User: The target is a RinA family phage transcriptional regulator from Lachnospiraceae: MTDEKLKYFFSIYKEMAAQLEIWQKSAGYKGETDMPVELQIMAKRLDIMNICLKTLNKGELFLFTSHVINHNTWDETSKQIEEKWGNWNSRSERTLKRIQRGALLKMVDLINKAGADKIFE
The starting design is a 64-residue minibinder: SLELEHKLLLKVYDLLDDNGYEIDFSDPKYEKKVAIVRSAVQEYFGTLTPEEIAQKVIAEIKAQ

The predicted pose of the binder on its target:
Amino acid sequence: MTDEKLKYFFSIYKEMAAQLEIWQKSAGYKGETDMPVELQIMAKRLDIMNICLKTLNKGELFLFTSHVINHNTWDETSKQIEEKWGNWNSRSERTLKRIQRGALLKMVDLINKAGADKIFE
Amino acid sequence: SLELEHKLLLKVYDLLDDNGYEIDFSDPKYEKKVAIVRSAVQEYFGTLTPEEIAQKVIAEIKAQ
């Protein structure tokens, strides 16, 4: 697993989650009982990604969710931090980028140490 | 102004990072460290440089 690859998967996190939810909600209507292999792989990827997100502190999680998962700009993410915690908790874009990279590298290390990187191939 | 004080705050945090005194959201002393930064910025705004303020914050953190 690389930081660029994991960041890509988090950038499409909501699309992956939505595809699974749509299949689950529609399976009863279509009489389908078996999830396609592609969706099974996607579900495993999301499970691992959710475990990784649980290791982030509240600041890391908020920032990573805003910028990477929700596609907010750095300016929008900075404003959301100020709205949530107040102006005295504000940080520069330089600092926000460093926090995001640290969070991403921590999650990459967890996946690689667990031998779970093959799921993202 | 509030804008100048806000820019000073951001610069002080960056200087803390540069000196190895990053204030992480997971820090068990987070609220105390932010209060130290707030007090230093409010007290010395307009009288000390950002670098001097950061050094006062570092000294106070070390004294804890």
How does it sit on the target?

Reply: All structures and binding effects here are computed from modelled interfaces, not measured. The binder's first two helices surround target Trp88 with Leu9, Val34, Arg38, Val41 and Gln42, while binder Tyr13 hydrogen-bonds to that tryptophan's backbone. Binder Leu10 lies against target Ser90 and Arg91.

Further along, binder Asp14, Asp17, Asp18 and Glu22 meet a polar, positively charged stretch of the target comprising Ser92, Arg94, Thr95 and Arg98. The loop between the two binder helices also reaches target Asn57, Gly59, Asn89 and Arg91.

User: Is binding enhanced by E5Q in the binder?

Reply: No, predicted binding is essentially unaltered, so the starting design remains the baseline. Glu5, in the first helix, only grazes target Trp88. Glutamine removes the charge and rests against the ring, but brings no clear benefit.

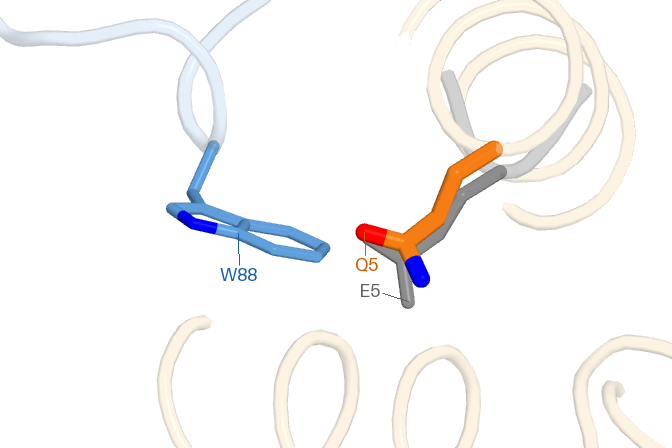
E5Q beside target Trp88, with the old side chain gray, the new one orange and the target blue. The close-ups each come from a single predicted structure, whose polar contacts are dashed; some don't hold up in repeat predictions, and the text doesn't count them.

User: Is binding preserved in the D18W mutant?

Reply: No, it's predicted to be greatly reduced. Asp18, in the first helix, forms a salt bridge with target Arg94, and the mutant has no reliable placement. A bulky, neutral ring probably cannot replace that charge pairing.

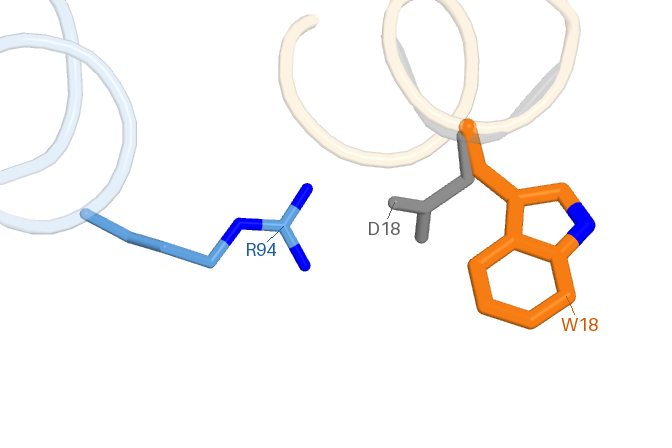
D18W overlaid on the baseline pose, near target Arg94.

User: Is binding impaired by L9M/R38H?

Reply: Yes, severely, according to the prediction. Leu9 and Arg38 contact target Trp88 from the first and second helices, respectively. The mutant's pose is uncertain, and this pair alone cannot show which substitution is responsible.

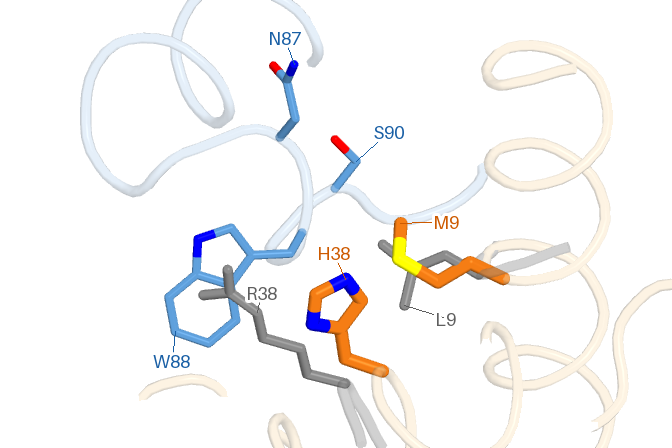
L9M/R38H with target Asn87, Trp88 and Ser90.

User: Does L2A/E5I/L9M enhance binding?

Reply: Yes, predicted binding is enhanced, and this mutant becomes the baseline. Ile5 packs against target Trp88, which glutamate only brushed. Met9 keeps leucine's contact with that ring and also reaches target Asn87. Position 2 has no lasting target contact before or after.

More nonpolar surface around the tryptophan plausibly helps, though no single substitution can take the credit. Since Met9 is tolerated here, R38H becomes the likelier cause of the previous loss.

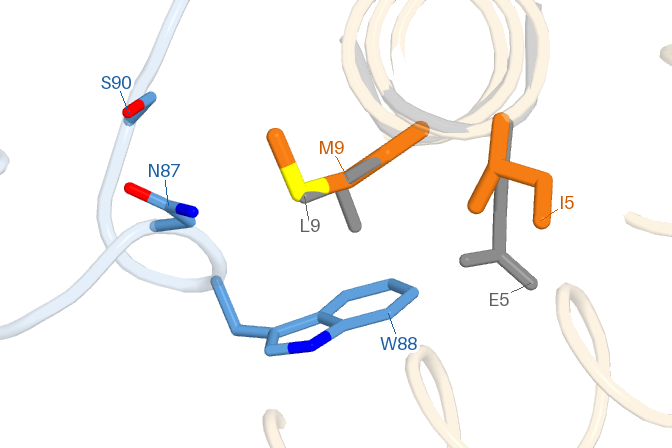
E5I and L9M with target Asn87, Trp88 and Ser90.

User: Is binding preserved with E22K/D24K?

Reply: No, modelled binding is sharply reduced. In the binder's loop, Glu22 forms a salt bridge with target Arg98, whereas Lys22 merely skims target Ile99. Lys24 loses aspartate's faint contact with target Asn57, and binder Asp17 loses its hydrogen bond to target Thr95. Reversing two negative charges may make the loop a poor match for this arginine-rich surface.

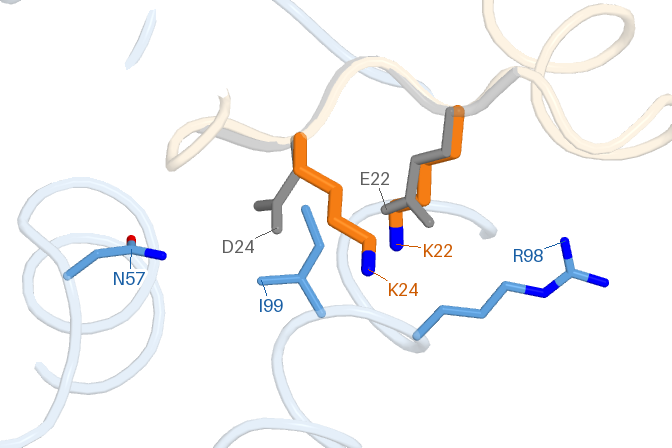
E22K/D24K with target Asn57, Arg98 and Ile99.

User: Does D18Y impair binding?

Reply: Yes, a large loss is predicted. Tyrosine lies against target Arg94 and hydrogen-bonds to it, but the salt bridge is gone. Binder Asp14 also loses its packing and backbone hydrogen bond with that arginine. Together with D18W, this suggests that a small acid suits position 18 better than an aromatic ring, even one that makes contacts.

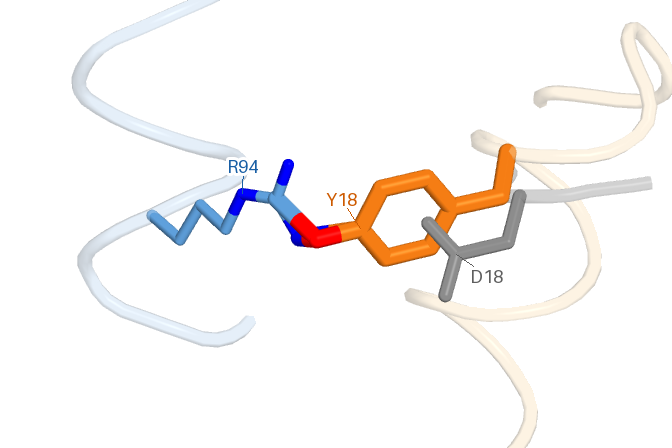
D18Y beside target Arg94.

User: Is binding enhanced in the L10M/Q42Y mutant?

Reply: No, it's expected to be greatly diminished. In the baseline, Leu10 sits against target Ser90 and Arg91, and Gln42 against target Trp88. Longer or bulkier replacements might fit poorly, but without a dependable pose the cause stays open.

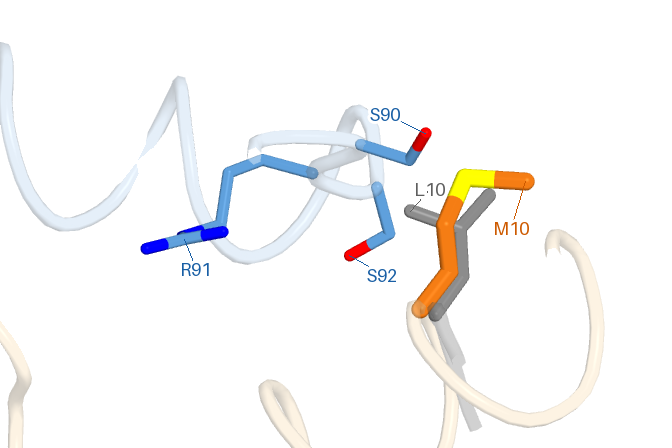
L10M with target Ser90, Arg91 and Ser92.

User: Does D14H/F25L preserve binding?

Reply: No, computed binding falls steeply, with no settled pose. Asp14 hydrogen-bonds to target Ser92 and Thr95 and engages Arg94 through packing, a salt bridge and a backbone hydrogen bond. Histidine is unlikely to reproduce that network. However, the loop's Phe25, which rests on target Gly59, changes too and may share the blame.

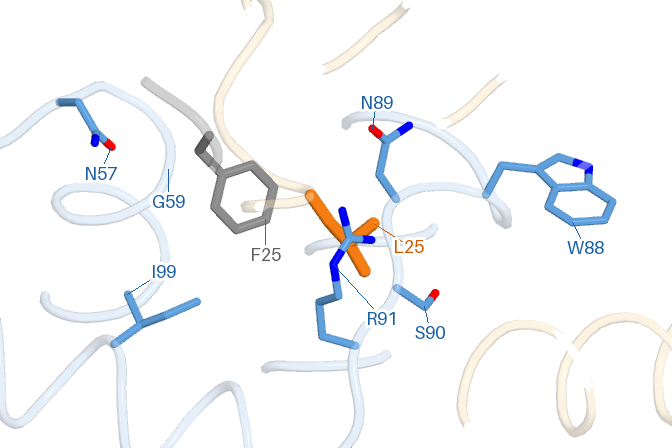
F25L overlaid on the baseline pose, with target residues including Asn57, Gly59, Asn89 and Arg91.

User: Is binding impaired by I5T/L10V/V34L?

Reply: Yes, it's predicted to be badly impaired. Ile5 and Val34 both touch target Trp88, while Leu10 meets target Ser90 and Arg91. Threonine adds polarity, valine shortens the reach at position 10, and leucine adds bulk at 34. Any of these could matter, and the mutant cannot be placed with confidence.

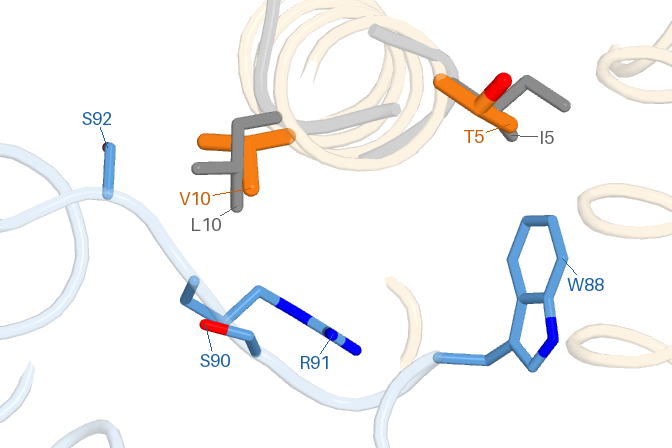
I5T and L10V with target Trp88, Ser90, Arg91 and Ser92.

User: Is binding enhanced by E22P/P50A?

Reply: Yes, modelled binding is enhanced, and both substitutions join the baseline. Pro22 gives up the salt bridge to target Arg98 and hardly reaches it, but binder Asp24 now pairs with that arginine. Position 50, in the third helix, has no stable target contact as either residue.

Proline may restrain the loop favorably, and alanine may suit the helix, but their effects aren't separated. Glu22 is evidently replaceable, so the lysine mutant's loss probably involves more than that one bridge.

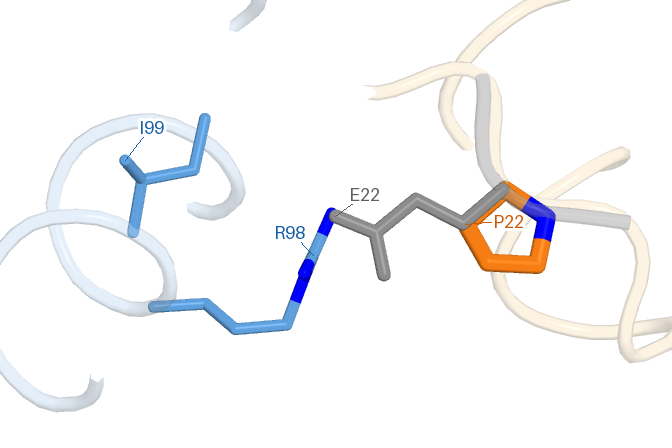
E22P with target Arg98 and Ile99.

User: Is binding preserved with V34L alone?

Reply: No, it's heavily reduced in the prediction. Val34, in the second helix, packs against target Trp88, and the leucine mutant finds no convincing arrangement. The space may be too tight for a longer, differently branched side chain. This substitution could also account for the I5T/L10V/V34L result, although that doesn't clear the other two.

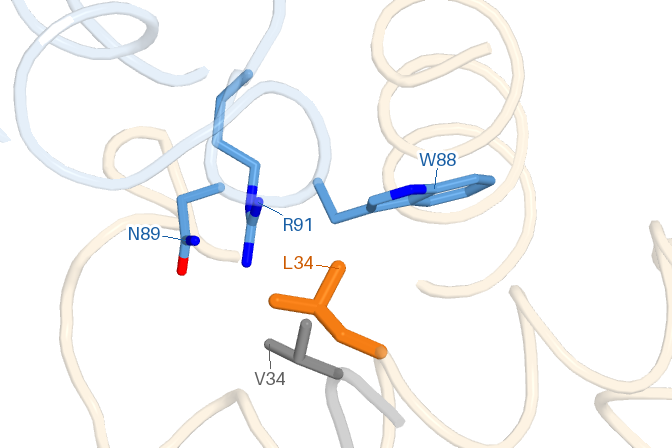
V34L overlaid on the baseline pose, with target Trp88, Asn89 and Arg91.

User: Does R38K impair binding?

Reply: Yes, predicted binding is strongly impaired, and the pose becomes uncertain. Lysine keeps the positive charge, so charge alone seems insufficient. Arginine's flat guanidinium group may offer target Trp88 a packing surface that lysine lacks. A need for arginine's particular shape and reach would also fit the loss with L9M/R38H.

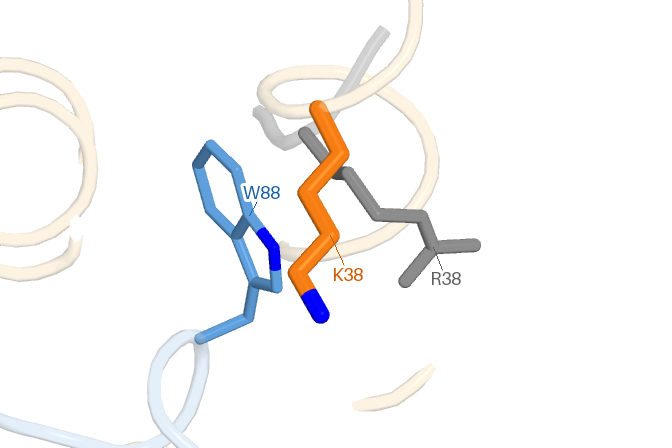
R38K overlaid on the baseline pose, beside target Trp88.

User: Does the M9K/D14L/D17E mutant enhance binding?

Reply: No, computed binding is much diminished. M9K puts a charge where methionine touches target Asn87 and Trp88. D14L removes the carboxylate facing target Ser92 and Thr95, and D17E lengthens the acid that bonds to target Thr95 and Arg98. No trustworthy pose emerges to distinguish these possible causes.

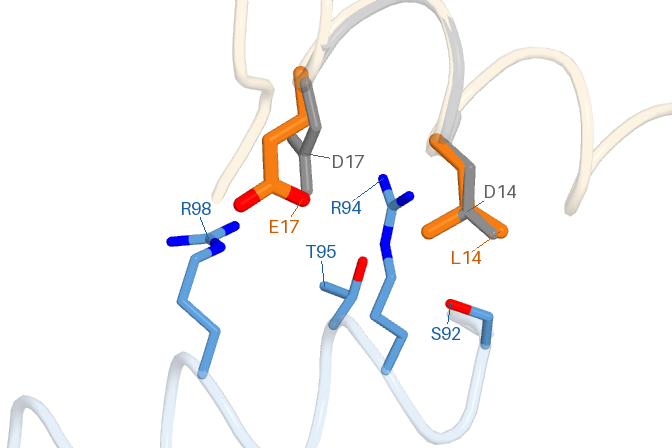
D14L and D17E overlaid on the baseline pose, with target Ser92, Arg94, Thr95 and Arg98.

User: Is binding preserved in F25Y/V37G/R38Q?

Reply: No, a major reduction is predicted, with the new contacts unresolved. In the baseline, Phe25 lies against target Gly59 and Trp85, while Arg38 presses on target Trp88 and Val37 just brushes it. Losing the arginine is a reasonable suspect, but glycine may also loosen the second helix, and tyrosine's hydroxyl needs extra room.

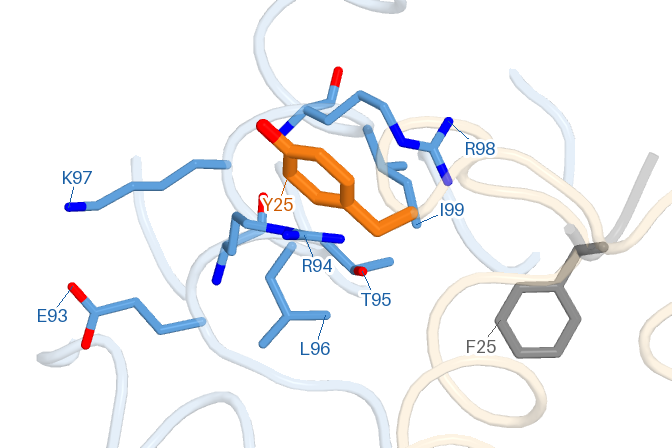
F25Y overlaid on the baseline pose, with target residues including Arg94, Thr95, Arg98 and Ile99.

User: Is binding impaired by H6L/M9R/D17S?

Reply: Yes, it's expected to be far weaker, and the binder's placement is unclear. Leucine cannot make His6's hydrogen bond to target Glu82, nor serine Asp17's salt bridge to target Arg98. Arginine replaces the methionine beside target Asn87 and Trp88. Both mutants with a positive charge at position 9 fare poorly, but neither isolates it.

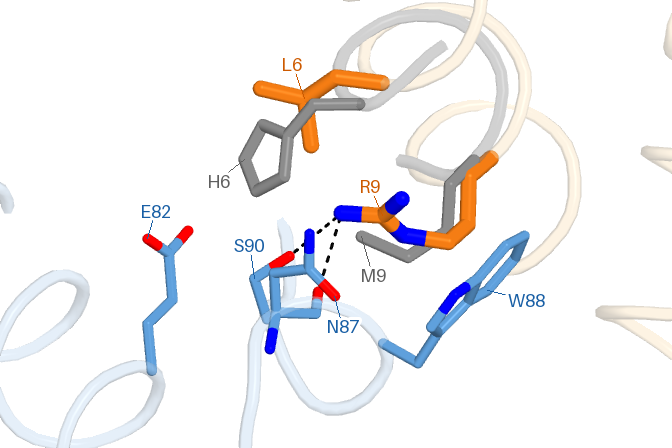
H6L and M9R with target Glu82, Asn87, Trp88 and Ser90.

User: Is binding enhanced with Y13V/D14S/F25H?

Reply: No, modelled binding is greatly diminished. Valine lacks the ring and hydroxyl with which Tyr13 meets target Arg91 and the Trp88 backbone. Serine removes Asp14's charge near target Arg94, and histidine is more polar than Phe25 against target Gly59 and Trp85. Several contacts may weaken together, although the pose is too uncertain to tell.

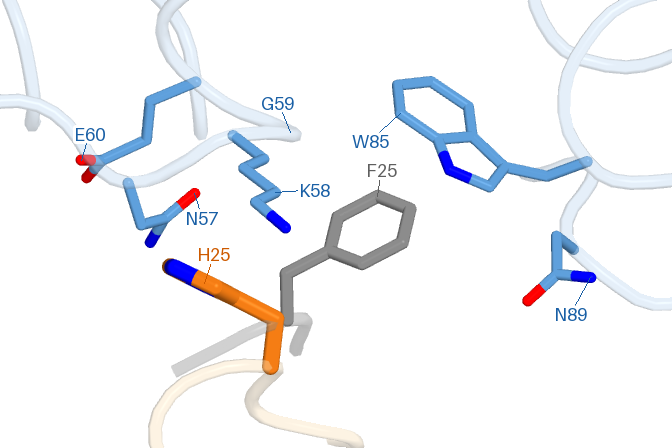
F25H overlaid on the baseline pose, with target residues including Lys58, Gly59, Trp85 and Asn89.

User: Does D24N/F25Q/V41F preserve binding?

Reply: No, predicted binding drops a long way, leaving no well-defined complex. D24N neutralizes a salt-bridge partner of target Arg98, F25Q removes the ring lying on target Gly59 and Trp85, and V41F may crowd target Trp88. Their individual costs are unknown.

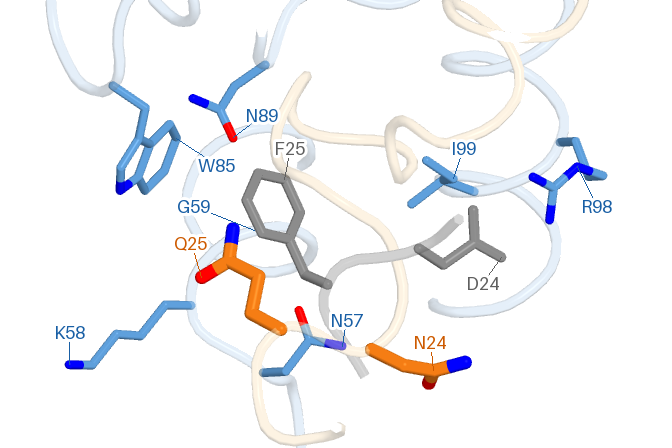
D24N and F25Q overlaid on the baseline pose, with target residues including Gly59, Trp85 and Arg98.

User: Is binding impaired by D27N?

Reply: Not at all; it's predicted to be enhanced, and the substitution enters the baseline. Neither aspartate nor asparagine at this loop position keeps contact with the target. Nearby, however, binder Phe25 gains packing against target Ile81, Asn89 and Arg91. Meanwhile, binder Asp17 and Tyr30 lose their hydrogen bonds to target Thr95 and Asn89, respectively, and binder Asp24 loses its bridge to target Arg98.

The effect appears indirect: removing the charge may let the loop settle so that better packing outweighs the lost polar contacts.

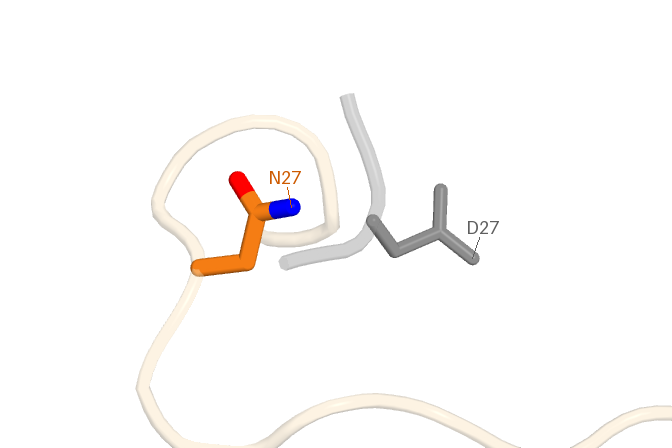
D27N with the previous binder overlaid on the new pose and no target residue close enough to draw.

User: Which design is best overall?

Reply: The one carrying L2A/E5I/L9M/E22P/D27N/P50A, which has a confidently modelled interface and is predicted to bind far better than the start.
Its sequence is: SAELIHKLMLKVYDLLDDNGYPIDFSNPKYEKKVAIVRSAVQEYFGTLTAEEIAQKVIAEIKAQ

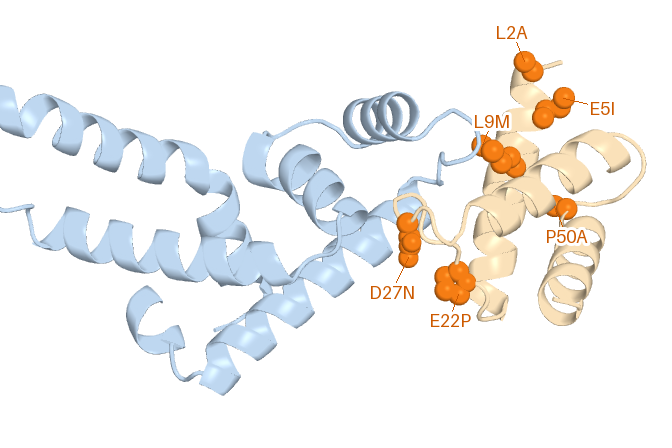
The whole final complex, with the target pale blue, the binder pale orange and side chains that differ from the start as orange spheres.

User: What does this target want from a binder?

Reply: The predictions favor a closely fitted pocket around target Trp88, built from binder Ile5, Met9, Tyr13, Val34, Arg38, Val41 and Gln42. Nonpolar side chains at 5 and 9 do well together. The clearest preferences are valine at 34 and arginine at 38, where even conservative replacements are costly.

They also favor small acids facing the target's basic stretch. Binder Asp18 pairs with target Arg94, binder Asp17 with target Arg98, and binder Asp14 hydrogen-bonds to target Ser92 and Thr95. Of these, only position 18 is changed on its own.

In the loop, the favored arrangement has Pro22 and a neutral Asn27, with Phe25 nestled among target Gly59, Ile81, Trp85, Asn89 and Arg91. Binder Ser26 hydrogen-bonds to the backbone of target Gly59, while binder Leu10, Tyr13 and Ile23 hold target Arg91.

The predictions argue against aromatic rings at 18, leucine at 34 and lysine at 38. More tentatively, because the evidence comes from combined substitutions, they disfavor positive charges at 9, 22 and 24, and replacing Leu10, Tyr13, Asp14 or Phe25.